# Reading a glutamate among aromatics: a nanobody against a phosphopantetheinyl transferase

A glutamate on a helix, with a tryptophan, a tyrosine and a phenylalanine for neighbours, is the most distinctive feature of this site. It offers a negative charge in otherwise greasy, aromatic surroundings. The target is a 4'-phosphopantetheinyl transferase family protein from Ferrimonas, possibly one domain of it, and the binder is a nanobody. Every structure and every outcome below comes from a prediction model; nothing here was measured in a laboratory.

The target's sequence: MGLAEFSAPLNTKKLKEQQRDAVKALFGELNSDGELPDTWCHTPSGQPRFLDSDWRISISHTGQFVAVALCLNTAIGVDIQLEKNNKLHQYAEYLKWPKDQLFPRWCLYEATFKATQDITPDLIKKIGEINIPSNSDPFLCLDSWALCWSPVTGVSASLVCGDSLLKPSICTNLKFRPL

The starting nanobody's sequence: QVQLVESGGGPVEAGGSLRLSCAASGRTSSIYYMAWFRQAPGKEREFLSVLQWADGKTSIADSVKGRFTMSRDPAKITVYLQMNGLKPEDTAVYYCAALRSPSAPGFVIFLGIGDWGQGTQVTVSS

This is the structural model for those sequences.
């Protein structure tokens, strides 16, 4: 897994283009040994995947931050979120989630969706009932291994490994690095 | 903005069948999911089914599994709810919703956020 913060050059590109370029740069660093496929495609639903490979990939971006998660032979989901998102605070009132757990729980919900492809409303209810460890230890979330942490002040991150028997202990760097 | 028009409701005898349609118009390229709900008099709105637009994957509520089926016609930007073995307790206003977010849909479905049709009445007589 890789986490990166990119610098936004003034007046050169729109934010989404910068995020895409940062994701490609981060993937290139993760694939420096050439053991991964050269690039990924998207499913009809827009999720990244490799053709003809046992590698699985998940991508997230928020502001100037990007994340790329990779796993062999098992589903994977990653989500990162800036903790200043006012829309999510409004959603907390509807979800009746504790305000101090809003962003880690939202990231867990999105990462779990990416790993499982569960499109039902039952998923958000079940995520609302999960106990998220305060010490960033791996935990079981709906038969998957999950990790919730803050890689830098003001950013929440969650990682979910699908039907894996292994804990998500193979993350390389849990802090963002400059690109 | 997405506009939704439900049709195909009406009276039906118990044990009968109906097919509801929901045609989408406007900014339909922004649709990621479409869903069916119903609301009986004096009851809360009940989720019935959701369809992921890109690949047609569906999920259906346990309360109607085996009797109701959701499908789509991508050329007409239309979803259907096939309802079989109808019972008097299926009497409700049936609503279609369109969700314009690529994010996990359960949040917006759970909260009833999205573009909604005006609904179509289904009345099942005993």
């Amino acid at each position: 897994m890789g986490l990166a913060e990119f610098s936004a050059p003034l007046n050169t590109k729109k934010l989404k283009e910068q995020q895409r370029d940062a994701v490609k740069a981060l993937f290139g660093e993760l694939n420096s040994d050439g053991e991964l496929p050269d690039t990924w495609c998207h499913t009809p639903s827009g999720q990244p995947r490799f053709l003809d490979s046992d590698w699985r990939i998940s991508i997230s971006h928020t502001g100037q931050f990007v994340a790329v998660a990779l796993c062999l032979n098992t589903a994977i989901g990653v989500d990162i979120q800036l903790e200043k998102n006012n829309k999510l605070h409004q959603y907390a009132e509807y979800l009746k989630w504790p305000k101090d757990q809003l962003f880690p729980r939202w990231c867990l919900y999105e990462a779990t969706f990416k790993a499982t492809q569960d499109i039902t409303p039952d998923l958000i209810k079940k995520i609302g009932e999960i106990n998220i460890p305060s010490n960033s230890d791996p935990f079981l979330c709906l038969d998957s291994w999950a990790l919730c942490w803050s890689p830098v002040t003001g950013v929440s991150a969650s990682l979910v490994c699908g039907d894996s028997l292994l804990k998500p202990s193979i993350c390389t760097n849990l802090k963002f690095r400059p690109l | 903005q997405v506009q939704l028009v439900e049709s195909g409701g009406g009276p039906v005898e118990a044990g009968g069948s109906l097919r509801l349609s929901c045609a989408a118009s406007g900014r339909t390229s922004s649709i990621y999911y479409m869903a069916w709900f119903r609301q009986a008099p004096g009851k809360e709105r009940e989720f019935l089914s959701v369809l992921q637009w890109a690949d047609g994957k569906t999920s259906i509520a346990d309360s109607v599994k085996g009797r109701f089926t959701m499908s789509r016609d991508p050329a007409k930007i239309t979803v259907y709810l096939q309802m079989n073995g109808l019972k008097p307790e299926d009497t409700a206003v049936y609503y279609c919703a369109a969700l314009r977010s690529p994010s996990a849909p359960g949040f917006v479905i759970f909260l009833g956020i999205g573009d909604w049709g005006q609904g179509t009445q289904v009345t099942v007589s005993s």

Numbering runs sequentially along each chain, so it differs from the usual antibody schemes.

The glutamate is the target's E110, and its neighbours are W106, Y109 and F113. In the starting model, the nanobody's third loop (CDR3) covers this patch: S103 hydrogen-bonds to E110, A104 and P105 lie on F113, and F107 rests against Y91, W106 and Y109. The second loop (CDR2) reaches the target's loops, with V50 on I119 and A54 on P44 and S45. Each mutant below is built on the best design so far, the running best.

## S to K at position 59 and A to N at position 104

What do two larger polar side chains do, one in CDR2 and one in CDR3? This mutant is inferior by the score, so the running best is unchanged. Before the mutations, S59 lightly touches the target's I119 and T120, while A104 sits on Y109 and F113. Afterwards the model finds no reliable placement, leaving no new contacts to read. Asparagine's polarity probably suits the aromatic patch less well than alanine, but the two mutations cannot be separated.

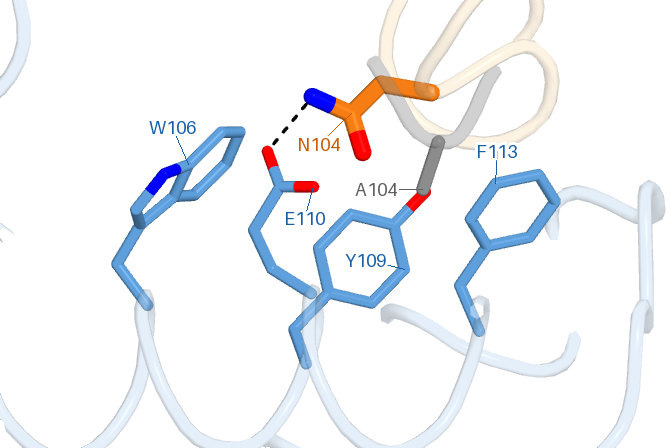
A to N at position 104, old side chain in gray and new one in orange, beside the target's W106, Y109, E110 and F113 in blue. Only one of the repeated predictions is pictured each time, with dashes for its possible hydrogen bonds; the description keeps to bonds found in a majority of the models.

## G to R at position 106

How does the tip of CDR3 take a long, charged side chain where there was none? The mutant is far inferior by the score and is set aside. G106 uses its backbone to hydrogen-bond with the target's Y109. With arginine there, the model gives no dependable pose. The likely problem is size, since glycine brings no side chain to accommodate.

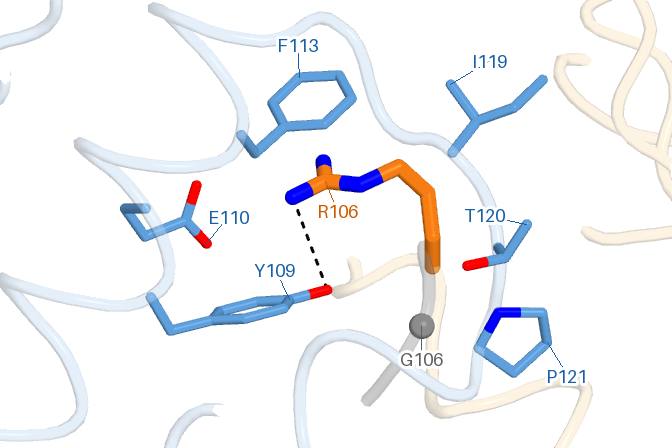
G to R at position 106, with the target's Y109, E110, F113, I119, T120 and P121.

## K to V at position 57

Can a CDR2 lysine become a small hydrophobic residue? By the score, the mutant is level with the running best, which stays in place. K57's side chain hydrogen-bonds to the backbone of the target's Q117; V57 gives that up and only grazes I119. Valine's greasy character suits I119, which may offset the lost hydrogen bond.

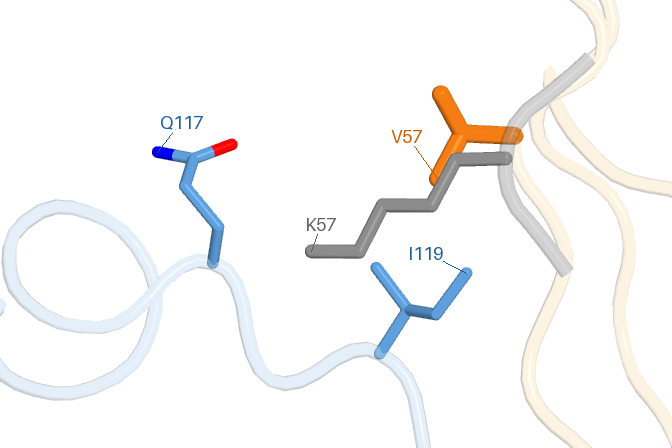
K to V at position 57, with the target's Q117 and I119.

## G to S at position 106 and F to P at position 107

What if the CDR3 tip gains a small hydroxyl and, next to it, swaps a large aromatic ring for a proline? The mutant is far superior by the score, and both mutations carry forward. S106 keeps the backbone hydrogen bond to Y109 and adds side-chain contact with it. P107 leaves Y91, W106 and Y109, where F107 had been, and settles on P121.

The whole pose shifts: the binder's V108 now meets Y91, Y32 meets S45 and K57 meets I119, while some contacts of A54, I109 and F110 disappear. Serine is probably small enough for this spot, but the gain belongs to the pair.

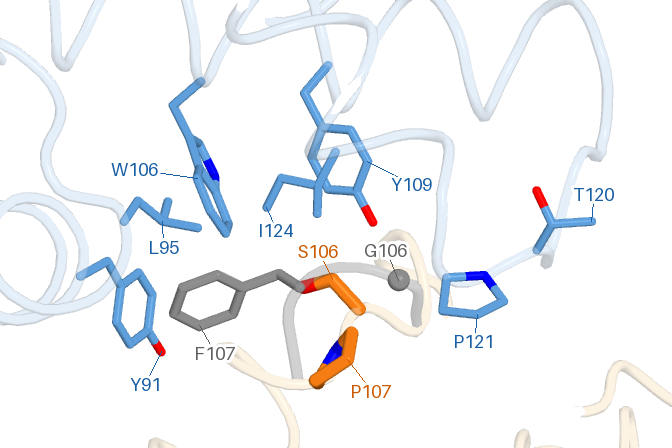
F to P at position 107 and G to S at position 106, with the target's Y91, L95, W106, Y109, T120, P121 and I124.

## S to D at position 59 and P to S at position 105

Does an acid in CDR2 work alongside a serine in CDR3? The mutant is far inferior by the score and is not kept. D59 holds the same contacts as S59, with I119 and T120. P105, however, had covered F113 and I119, and S105 hydrogen-bonds to E110 instead. The pose shifts as well, and A104 loses both its contact with Y109 and its backbone hydrogen bond to E110. Lost hydrophobic cover from the proline is a plausible cause, though the paired mutation clouds it.

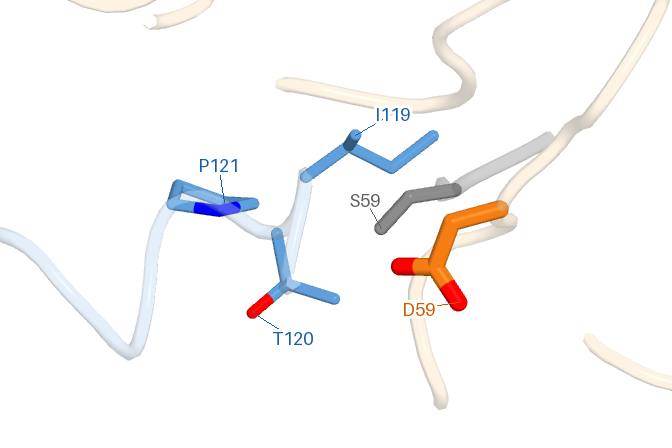
S to D at position 59, with the target's I119, T120 and P121.

## Q to R at position 52

What does a positive charge add in CDR2? The mutant is superior by the score, and R52 joins the running best. Q52 makes only light contact with S45 and I119; R52 is scarcely closer, adding a faint touch on Q117. Elsewhere A54 gains S45, while K57 loses its hydrogen bond to the backbone of Q117. These small exchanges do not really explain the improvement.

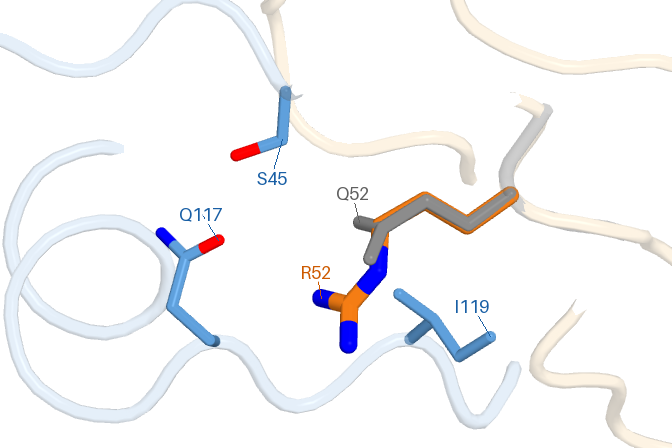
Q to R at position 52, with the target's S45, Q117 and I119.

## A to G at position 104 and I to R at position 109

How does CDR3 fare with one side chain trimmed away and another made long and positive? The mutant is superior by the score, and both mutations carry forward. G104 keeps the backbone hydrogen bond to E110 but gives up the contacts A104 had with Y109 and F113. I109 had rested on Y91 and W106; R109 forms a salt bridge with E110. P102 also gains contact with G46 and a backbone hydrogen bond to Q47. Opposite charges meeting at E110 probably help, although the share owed to G104 is unknown.

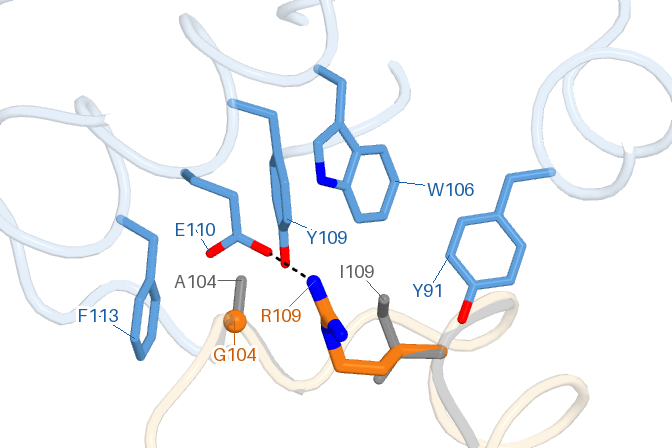
A to G at position 104 and I to R at position 109, with the target's Y91, W106, Y109, E110 and F113.

## Y to M at position 33

Can a flexible, greasy side chain stand in for a tyrosine in the first loop, CDR1? The mutant is inferior by the score, and Y33 stays. Y33 only brushes F113 and I119, whereas M33 sits more firmly on F113. R52 even gains a hydrogen bond to Q117, but V50 loses I119. Methionine lacks the aromatic ring, which may matter here more than its extra contact.

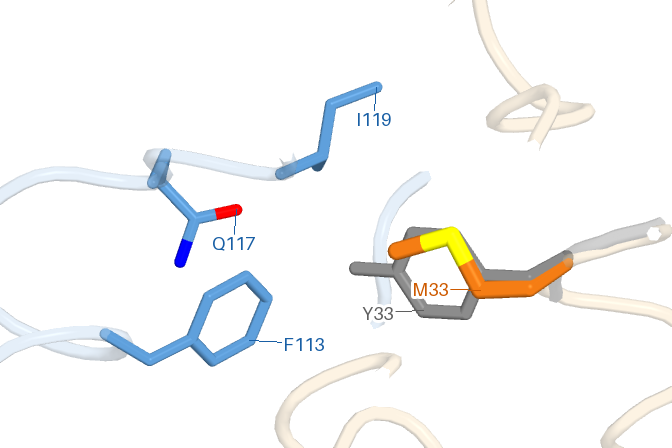
Y to M at position 33, with the target's F113, Q117 and I119.

## I to E at position 113

What does an acid do near the end of CDR3, close to a target lysine? By the score the mutant matches the running best, which is retained. I113 lies against K87; E113 does too, and adds a hydrogen bond to Y91. Glutamate's charge is opposite to that of K87, so the contact makes chemical sense, but it brings no predicted gain.

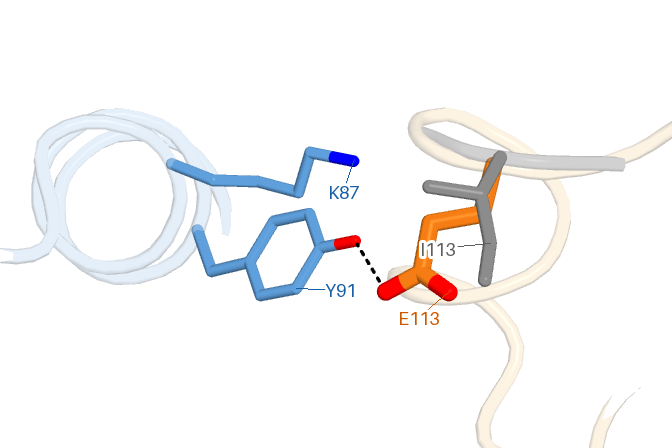
I to E at position 113, with the target's K87 and Y91.

## S to Y at position 106 and P to L at position 107

Does more bulk at the CDR3 tip fill the site better? The mutant is far inferior by the score and goes no further. S106 touches Y109 and I124 and has its backbone hydrogen bond to Y109; Y106 keeps only I124. P107 sits on P121, while L107 turns up against Y94. Tyrosine is probably too large for the place serine occupies, though leucine's part cannot be ruled out.

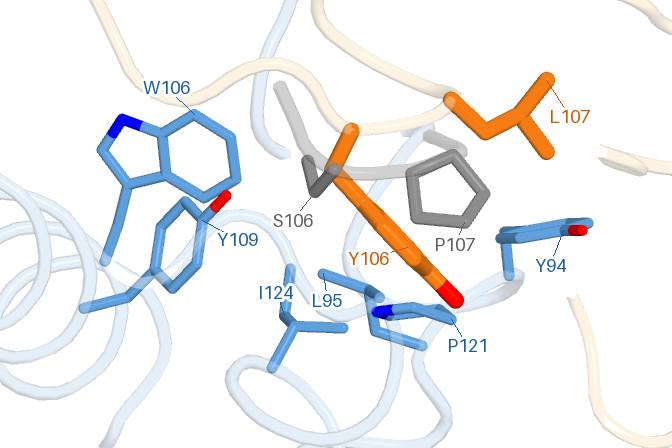
S to Y at position 106 and P to L at position 107, with the target's Y94, L95, W106, Y109, P121 and I124.

## Y to M at position 33 and G to L at position 112

Does the CDR1 methionine behave differently beside a new leucine in CDR3? This mutant is far inferior by the score, and the running best stands. M33 now just grazes I119, having lost Y33's light touch on F113. G112 had brushed Y91, but L112 finds no steady partner. The pose shifts and P102 loses both G46 and Q47. Losing the aromatic ring at position 33 may again contribute.

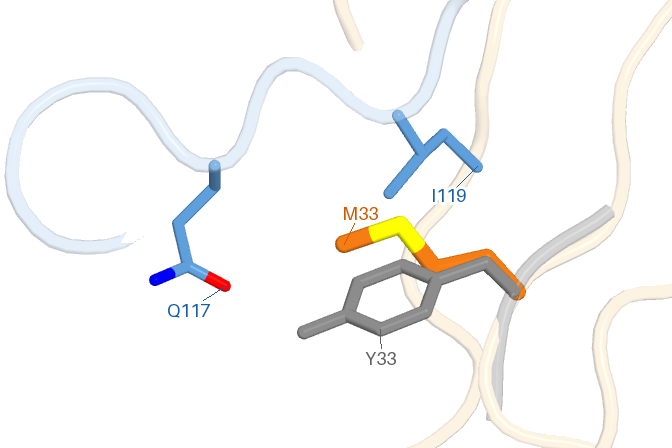
Y to M at position 33, the old binder laid onto the new pose, with the target's Q117 and I119.

## G to L at position 112 and I to E at position 113

What if that leucine comes with the acid next door instead? The score puts the mutant on a par with the running best, so nothing changes. L112 gains contact with Q90 and Y91, where G112 barely reached Y91. E113 hydrogen-bonds to Y91 and lies against it, but I113's contact with K87 is gone. More contact here, evidently, need not mean a better prediction.

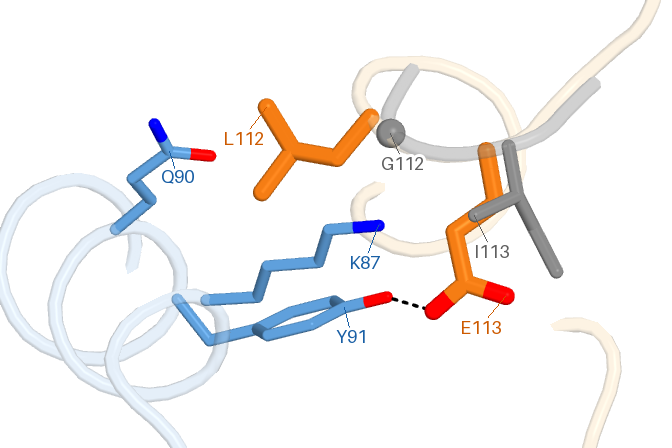
I to E at position 113 and G to L at position 112, with the target's K87, Q90 and Y91.

## Y to F at position 33

Does the CDR1 tyrosine need its hydroxyl? The mutant is equivalent by the score, and the running best keeps Y33. F33 makes the same light contacts with F113 and I119. The two side chains share an aromatic ring, which is probably the part that counts.

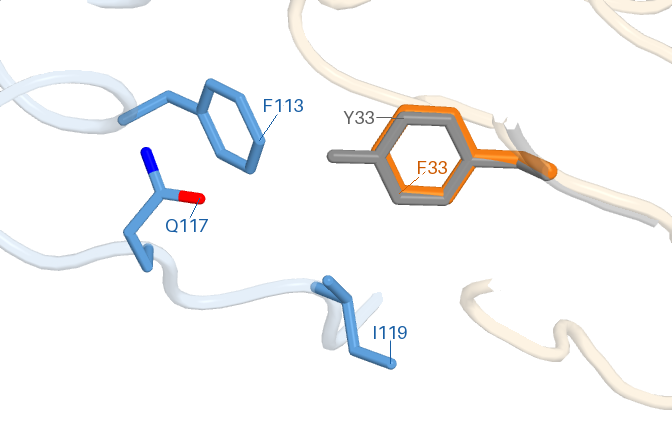
Y to F at position 33, with the target's F113, Q117 and I119.

## I to S at position 113

And a small polar residue near the end of CDR3? The score barely moves, and I113 remains. S113 drops the contact with K87 and picks up a hydrogen bond to Y91. One modest interaction seems to replace another.

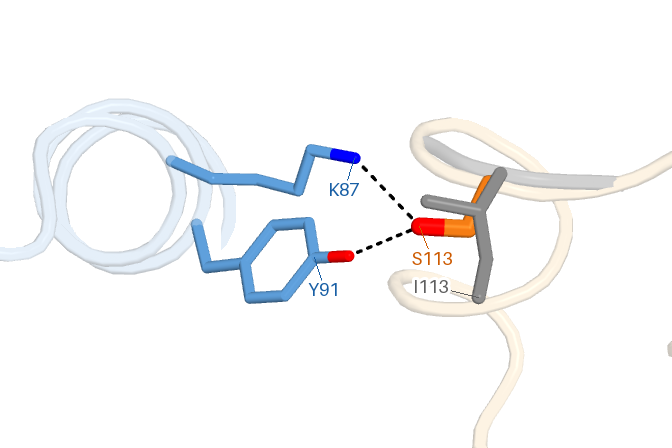
I to S at position 113, with the target's K87 and Y91.

## S to D at position 29 and G to L at position 112

What happens when a CDR1 acid accompanies the CDR3 leucine? The mutant is neither superior nor inferior by the score, and it is not adopted. Neither S29 nor D29 has a steady target contact, so a small effect there is unsurprising. L112 again meets Q90 and Y91, without visible benefit.

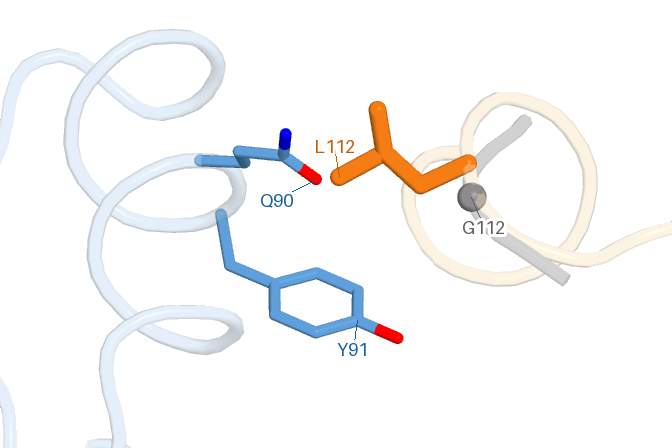
G to L at position 112, with the target's Q90 and Y91.

## Y to N at position 32 and R to Y at position 109

Can an aromatic replace the arginine facing E110 while CDR1 loses a ring? The mutant is far inferior by the score, and both original residues stay. Y32 rests on S45; N32 has no steady contact. R109's salt bridge with E110 gives way to Y109 of the binder, which touches and hydrogen-bonds to both W106 and E110. P102 also loses G46 and Q47. Tyrosine is neutral and cannot replace the charge pairing, a likely part of the loss.

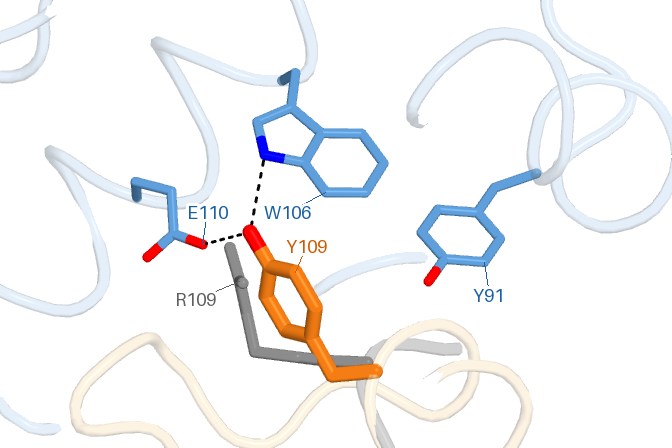
R to Y at position 109, with the target's Y91, W106 and E110.

## P to I at position 105 and S to Q at position 106

Does CDR3 accept a different hydrophobic residue beside a longer polar one? The mutant is far inferior by the score and is dropped. I105 keeps P105's contacts with F113 and I119 and adds a backbone hydrogen bond to Y109. Q106 still touches Y109 and I124 but loses S106's backbone hydrogen bond. V50 also parts from I119, S59 from T120 and P102 from Q47. Glutamine's extra length is a reasonable suspect, with isoleucine's role unresolved.

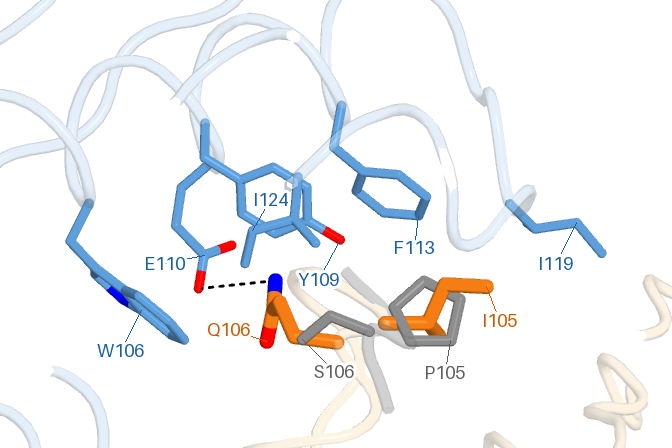
S to Q at position 106 and P to I at position 105, with the target's W106, Y109, E110, F113, I119 and I124.

## V to D at position 50

What does a negative charge do where CDR2 meets I119? The mutant is far inferior by the score, leaving the running best intact. V50 lies on I119, one greasy side chain against another. With D50 the model gives no trustworthy pose. A charged acid is a poor match for isoleucine, which probably accounts for the drop.

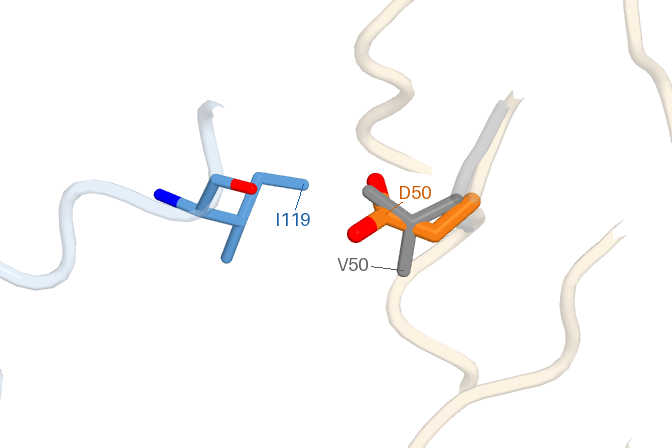
V to D at position 50, the mutant laid onto the earlier design's pose, with the target's I119.

## The final design

The overall best is the mutant that introduced G104 and R109. Relative to the start it carries R52, G104, S106, P107 and R109, and it is far superior by the score.

The final nanobody's sequence: QVQLVESGGGPVEAGGSLRLSCAASGRTSSIYYMAWFRQAPGKEREFLSVLRWADGKTSIADSVKGRFTMSRDPAKITVYLQMNGLKPEDTAVYYCAALRSPSGPSPVRFLGIGDWGQGTQVTVSS

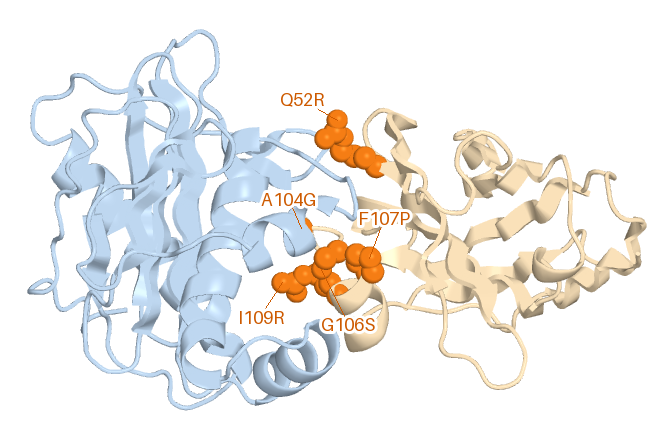
The whole final complex, target in pale blue and binder in pale orange, with the side chains that differ from the start as orange spheres.

## What this target wants from a binder

The predictions favor a CDR3 that stays compact at its tip and places a positive charge by E110. Position 106 wants something small: serine is in the best design, while arginine, tyrosine and glutamine all fare far worse, the last two in pairs. Position 104 also seems to prefer a small residue, glycine or alanine over asparagine. Arginine at 109 pairs with E110, and tyrosine there does poorly, though neither was tried alone.

Prolines at 105 and 107 look worth keeping, on P105's contact with F113 and I119 and P107's with P121. Every replacement tried from the running best came with a second mutation, so this advice is tentative.

Against I119, position 50 wants a hydrophobic side chain and should not be given an acid. Position 33 favors an aromatic ring, tyrosine or phenylalanine, over methionine. Arginine at 52 helps for reasons the contacts do not show.

Some places are forgiving. Position 113 accepts isoleucine, glutamate or serine near K87 and Y91, and leucine at 112 adds contact without predicted gain. Lysine at 57 could become valine in the starting design, though this was not retested later. One loose end remains: the binder's D62 sits near the target's D122, two like charges that no mutant here addresses.